Researcher: The binder covers a patch of strands and neighbouring loops on the major type 1 subunit fimbrin (pilin) from Pseudomonadota.

The target sequence is: MKKLNIAFAATTLALILGQQAYAADGTITFNGEVTDVTCTVSAGTGADTTIKLPTVAVSAFGSLANTTAGATPFAISLTGCASTAGALAQPKSVAVYFEPGSNVNANGRLNNTVTTGGATNVDIALYQASANTTPLVLGKIPSAGYSTISSTAPATTMNFLAKYYSTDVAVTSGLVSSNVTYSIVYP

The starting 66-residue minibinder is: QPPPAPGSDNYPEYYSALDDEGRARAAALLDRMIARGEGSGPGYEQTMNRAMREAYRQYMREKRRR

Here is the predicted structure of the unmutated complex.
């Protein structure tokens, strides 16, 4: 009754020898598309627009950093979406890319550009309207907040909020102005 | 022309028709809604449109009295 001990030793040796296989450190995947889709873009009165933020009191920040006030809706609308050949053959995902620039800071918010007479310790943060407490990181390609266009719906509206954002407990009064460039991406 | 109906693709245009006081009122309402945890996720647009319509109507009534 000693039938199992010989098979065990041979199997163990084979497993040790098989573990020296050369493996890659990782995979980099490149995905993309070349597209002929175009849309007419509007952010209000045209592709270029001014969003008027409300006047808020310094006290609205409660003497706290990382606090927001003055939530202001804005939108970027696409109309007349088509391919070069005419109507869209397939539905397409679209998103707004808020581009990096001199006013986009390391935290992904907009700096106040007003120096003399400007408020201090306040940025402008942008949000997808559907995610109104999670700020966008401006200057990064969007990974969420996509909309869809199609031959039956060749238009869409993407909704956002702008908020004042305190960067210190001591926000000072003054004017606030900033700007960001944007583009439509087809992820 | 009257502003576009709330809940349309033009609700930011509805907001842009307000003056500084109207915008401050709309922002105060939105700030309170956000602080209560409202208007996030799939129900966002309906909640926001209701708030903007209420702010606009209230402001326009006060403006006509002036």
């Amino acid at each position: 009754m000693k039938k199992l001990n010989i098979a065990f030793a041979a199997t163990t040796l084979a497993l040790i020898l098989g573990q020296q296989a050369y493996a890659a450190d990782g995979t980099i995947t490149f995905n993309g598309e070349v597209t002929d889709v175009t849309c007419t873009v509007s952010a209000g009165t045209g592709a270029d627009t001014t969003i008027k933020l409300p006047t808020v009191a310094v006290s609205a920040f409660g003497s706290l950093a990382n606090t927001t006030a003055g939530a202001t809706p804005f939108a970027i609308s696409l109309t007349g979406c088509a391919s070069t050949a005419g109507a869209l053959a397939q539905p397409k995902s679209v998103a707004v890319y808020f581009e990096p620039g001199s006013n986009v800071n390391a935290n992904g918010r907009l700096n106040n550009t007003v120096t003399t007479g400007g408020a201090t310790n306040v940025d402008i943060a942008l949000y997808q309207a559907s995610a109104n407490t999670t700020p966008l990181v401006l200057g990064k390609i969007p990974s969420a907040g996509y909309s869809t266009i199609s031959s039956t719906a060749p238009a869409t509206t993407m909704n956002f909020l702008a908020k004042y954002y305190s960067t210190d407990v001591a926000v000072t009064s003054g004017l606030v102005s900033s700007n960001v460039t944007y583009s439509i991406v087809y992820p | 022309q009257p502003p576009p109906a709330p809940g349309s693709d033009n609700y930011p245009e509805y907001y842009s028709a307000l003056d500084d006081e109207g915008r401050a009122r709309a922002a105060a309402l939105l700030d309170r809604m956000i602080a209560r945890g409202e208007g996030s996720g799939p129900g966002y647009e309906q909640t926001m449109n209701r708030a903007m319509r209420e702010a606009y109507r209230q402001y326009m009534r006060e403006k006509r009295r002036r």

Modeller: The structures and binding outcomes here are all computed, not measured.

Researcher: Y44, in the binder's third helix, rests against target A129 and S130. Would Y to L at position 44 make the binder better?

Modeller: Probably not; it looks worse, so the start remains the best design so far. The variant has no reliable placement, but leucine may cover this loop less well than a flat ring.

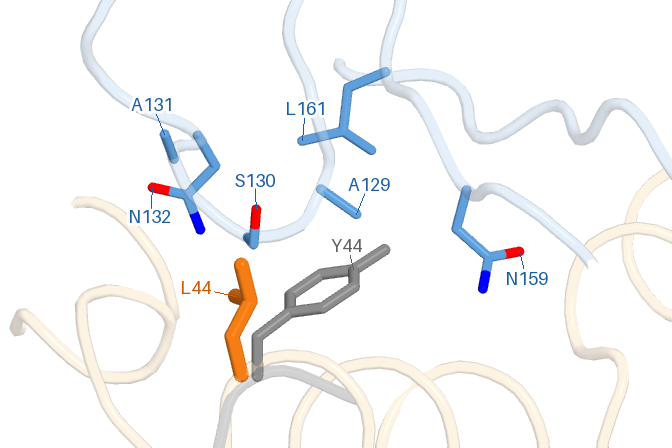
Y to L at position 44 near target A129 and S130, with the old side chain gray, the new one orange and target residues blue. Only one of the repeated predictions is pictured each time, with dashes for its possible hydrogen bonds; a bond that most other predictions lack is treated as absent in the text.

Researcher: Binder loop residue S40 only grazes target S130 and N132. Is S to K at position 40 likely to hurt the interaction?

Modeller: No, predicted binding stays about the same, and serine stays. The pose is uncertain, though such a peripheral side chain may matter little.

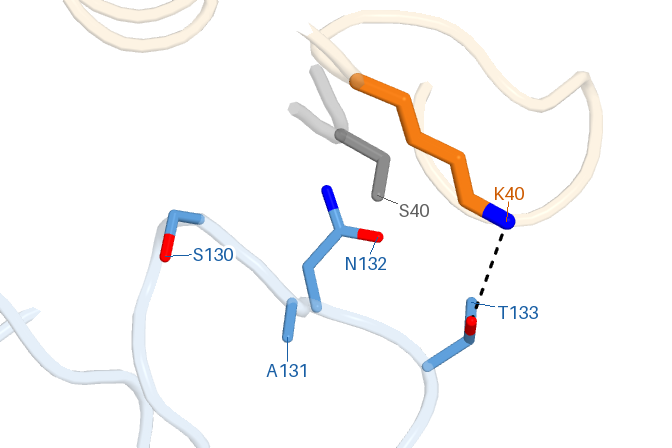
S to K at position 40, near target S130 and N132.

Researcher: Binder R23 lies against the similarly charged target K52, and binder G41 shares a backbone hydrogen bond with target S130. How should R to L at position 23 with G to L at position 41 rank?

Modeller: Below the start in predicted binding, so both are dropped. With no dependable pose, I cannot blame either substitution alone.

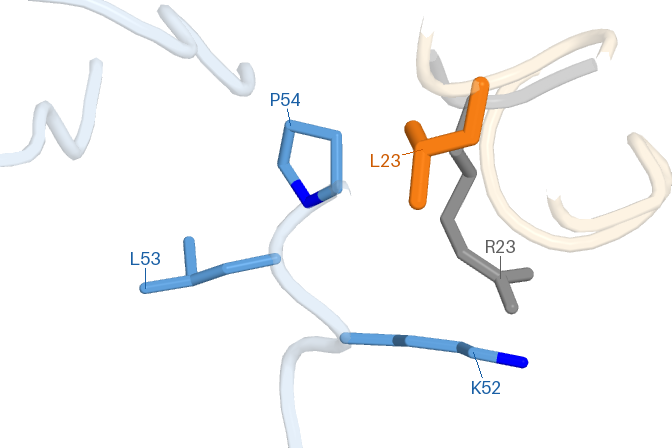
R to L at position 23, near target K52 and P54.

Researcher: In the binder's second helix, L30 touches target A71 and P73, while D31 touches target A69 and hydrogen-bonds to the backbone of G70 and A71. Would L to W at position 30 with D to T at position 31 help?

Modeller: Probably not; the design looks worse and is set aside. Its placement is unclear, but tryptophan may crowd the site, or threonine may miss the backbone bonds.

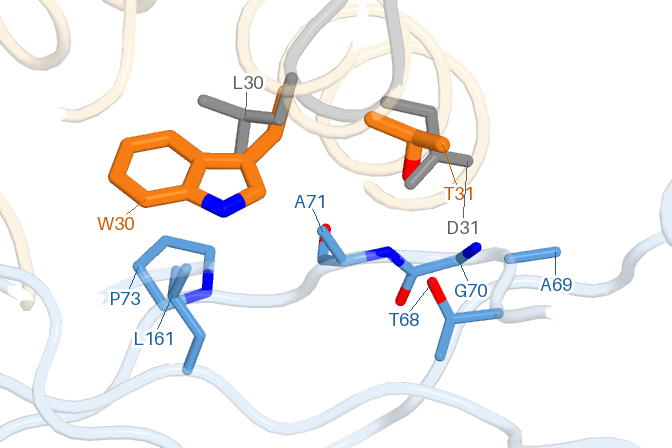
L to W at position 30 and D to T at position 31, laid onto the earlier pose near target G70, A71 and P73.

Researcher: The backbone of binder G39 hydrogen-bonds to target N132. Is G to L at position 39 likely to hurt?

Modeller: No, it is predicted to help greatly, making this the best design so far. L39 keeps that bond, and binder P12 gains contact with target P73. Backbone bonds from binder E38 to target N132 and binder G41 to target S130 disappear. These contacts hardly explain the gain; perhaps replacing flexible glycine steadies the loop.

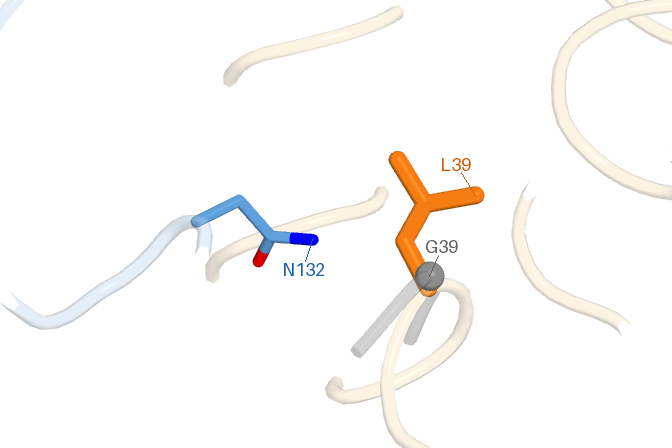
G to L at position 39, beside target N132.

Researcher: With L39 carried forward, binder Y44 still meets target A129 and S130. Where does Y to W at position 44 rank?

Modeller: Below the best design so far in the predictions, so tyrosine stays. Tryptophan touches the same residues, leaving no obvious cause. Since leucine also falls short, tyrosine's particular shape or hydroxyl may matter.

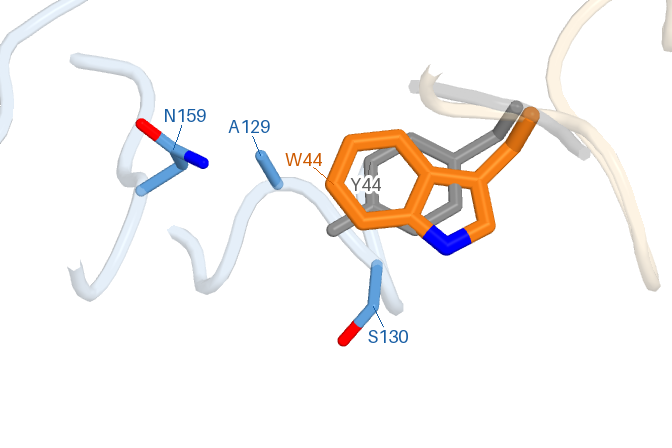
Y to W at position 44, near target A129 and S130.

Researcher: Binder R23 adjoins target K52, and binder D31 bonds to the backbone of target G70 and A71. Would R to H at position 23 with D to L at position 31 be an improvement?

Modeller: Probably not; it looks far worse, and neither is kept. No trustworthy pose emerges. Leucine's side chain cannot make aspartate's hydrogen bonds, though histidine may share the blame.

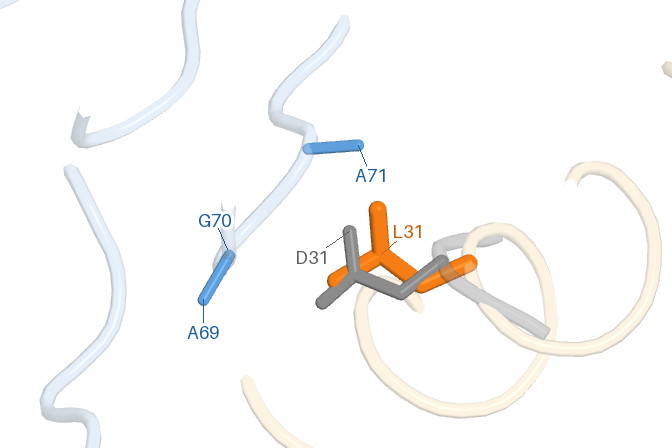
D to L at position 31, laid onto the earlier pose near target A69, G70 and A71.

Researcher: Binder A27 nestles against target P54 and G70, and binder Y44 against target A129 and S130. Is A to V at position 27 with Y to V at position 44 likely to hurt?

Modeller: Yes, predicted binding falls sharply, so both are dropped. The geometry is uncertain, but branched valine could be too bulky at 27 and too small at 44.

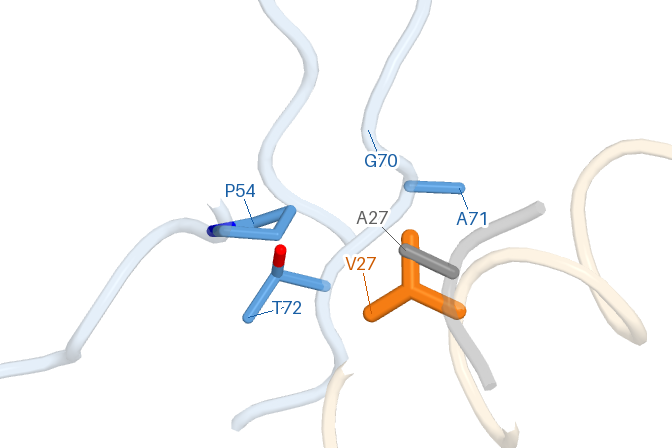
A to V at position 27, near target P54 and G70.

Researcher: Y11, in the binder's first helix, touches target P73 and N159; binder L30 touches target A71 and P73. How should Y to I at position 11 with L to M at position 30 rank?

Modeller: Far below the best design so far in modelled binding, so neither stays. I11 keeps P73 but loses N159, while M30 retains leucine's partners. The contacts alone do not explain so large a drop.

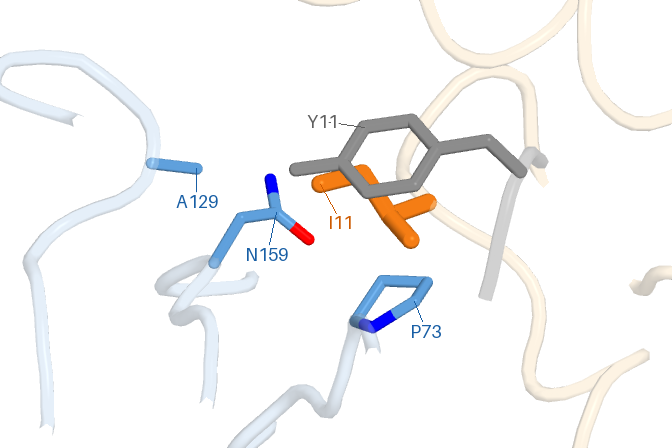
Y to I at position 11, near target P73 and N159.

Researcher: Binder Y11 meets target P73 and N159, and its neighbour P12 covers target P73, F74 and A75. Would Y to A at position 11 with P to I at position 12 make the binder better?

Modeller: Probably, yes; it is predicted to bind better and becomes the best design so far. A11 makes no consistent contact, and I12 keeps proline's partners. The helix may settle more comfortably against the strand, but neither substitution can take sole credit.

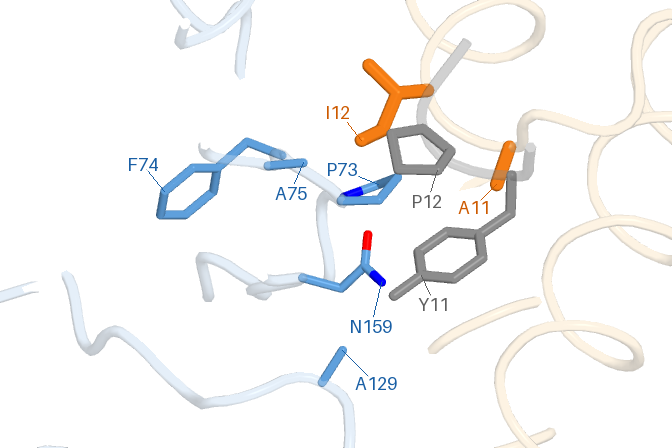
Y to A at position 11 and P to I at position 12, near target P73, F74 and A75.

Researcher: In that design, binder I34 leans on target N132, and binder E45 hydrogen-bonds to target N159. Is I to D at position 34 with E to N at position 45 likely to do harm?

Modeller: Yes, expected binding is much weaker, so both are discarded. The pose is unresolved. Aspartate may be costly to bury where isoleucine sits, and the shorter asparagine may not reach N159.

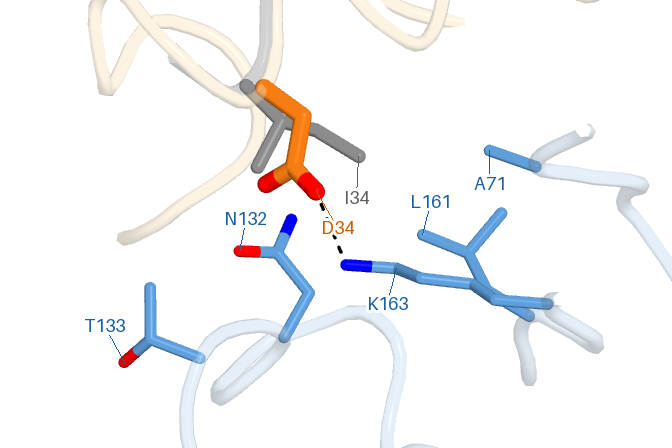
I to D at position 34, near target N132, L161 and K163.

Researcher: Binder R23 puts a positive charge against target K52. Where does R to E at position 23 rank?

Modeller: Far below the best design so far in the predictions, so arginine stays. Yet E23 touches K52 and forms a salt bridge with it, and binder D20 gains one too. The contacts do not explain the loss; pairing opposite charges is no guarantee of improvement.

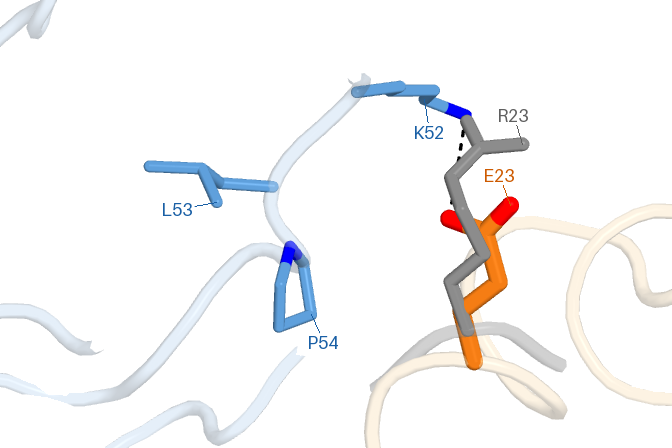
R to E at position 23, near target K52.

Researcher: Binder I12 covers target P73, F74 and A75, while binder D31 bonds to the backbone of target G70 and A71. Would I to W at position 12 with D to T at position 31 help?

Modeller: Probably not; it looks far worse, and both are dropped. It cannot be placed reliably. Tryptophan may be too large, and every design replacing D31 fares worse, although always alongside another substitution.

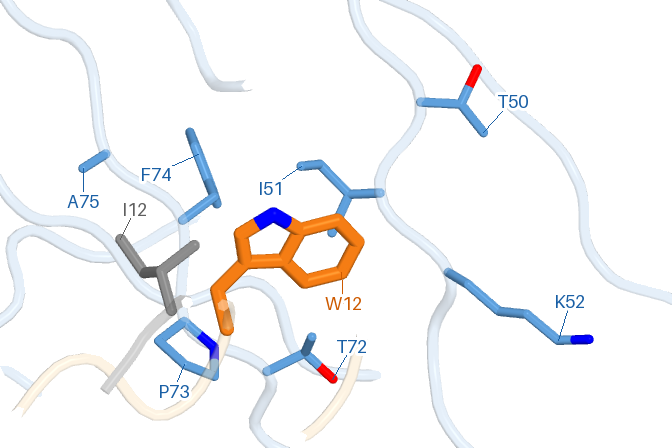
I to W at position 12, near target P73, F74 and A75.

Researcher: Binder Q1 just brushes target K52, and binder E45 hydrogen-bonds to target N159. Is Q to M at position 1 with E to M at position 45 likely to hurt?

Modeller: No, the predicted interaction is about the same, and neither is adopted. M1 has no lasting contact, M45 rests against N159, and binder M48 gains contact with target L161. New packing may offset the lost hydrogen bond.

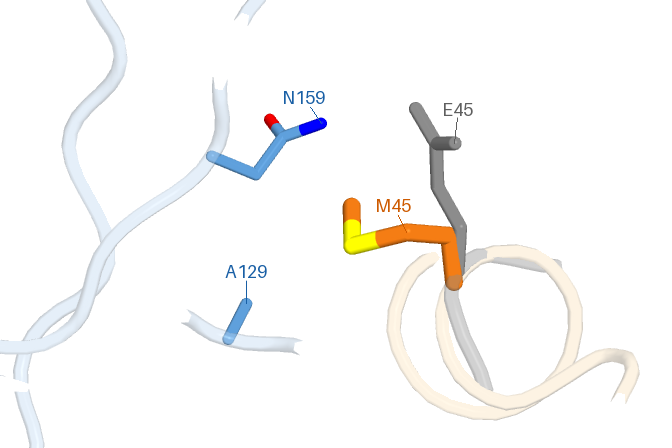
E to M at position 45, near target A129 and N159.

Researcher: Binder I12 lies over target P73, F74 and A75, and binder A27 against target P54 and G70. How should I to P at position 12 with A to S at position 27 rank?

Modeller: Above the best design so far in predicted binding, so both are kept. S27 retains alanine's contacts and adds hydrogen bonds to the backbone of target G70 and A71. P12 touches P73 and F74, binder A11 now reaches P73, and binder Y15 loses a hydrogen bond to target T72. A small polar side chain plausibly suits that exposed backbone, but serine's effect cannot be separated from proline's.

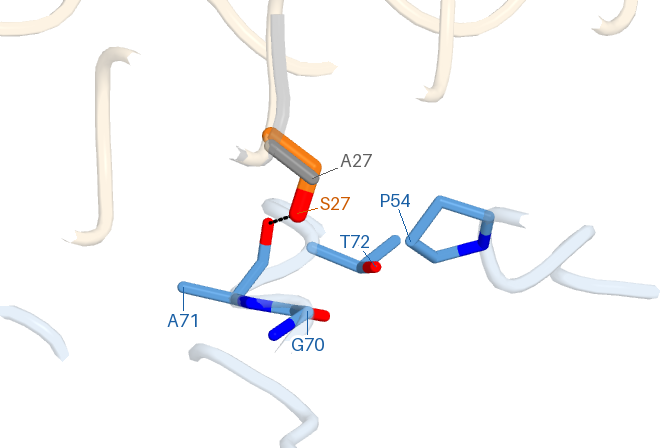
A to S at position 27, near target P54, G70 and A71.

Researcher: Which design ranks highest overall?

Modeller: That one, predicted to bind far better than the start. It carries Y to A at position 11, A to S at position 27 and G to L at position 39.

Its sequence is: QPPPAPGSDNAPEYYSALDDEGRARASALLDRMIARGELSGPGYEQTMNRAMREAYRQYMREKRRR

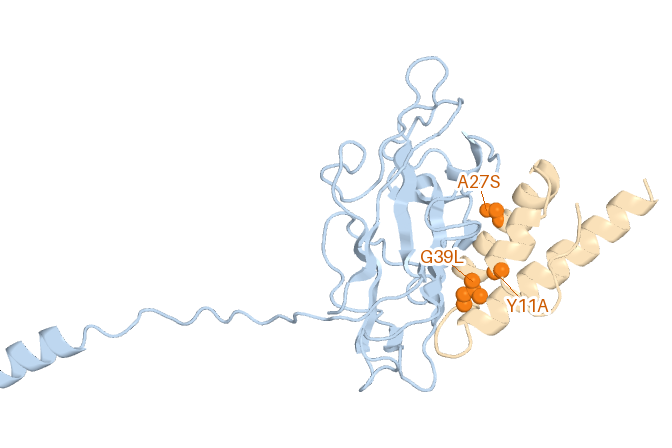
The final complex, with the target pale blue, the binder pale orange and side chains that differ from the start as orange spheres.

Researcher: What does this target want from a binder?

Modeller: The predictions favor packing around target P73 by binder A11, P12, Y15 and L30, with small, polar S27 and D31 bonding to the backbone of target G70 and A71. Along the target loop from A129 to N132, they favor binder I34, tyrosine at 44 and leucine at 39, the only substitution that helps in isolation. Binder position 45 seems to accept either hydrogen bonding or packing against target N159.

They argue against glutamate at binder position 23, despite its salt bridge, and against leucine or tryptophan at 44. More tentatively, because these substitutions come paired with others, they disfavor tryptophan at 12 or 30, valine at 27, aspartate at 34 and replacing D31.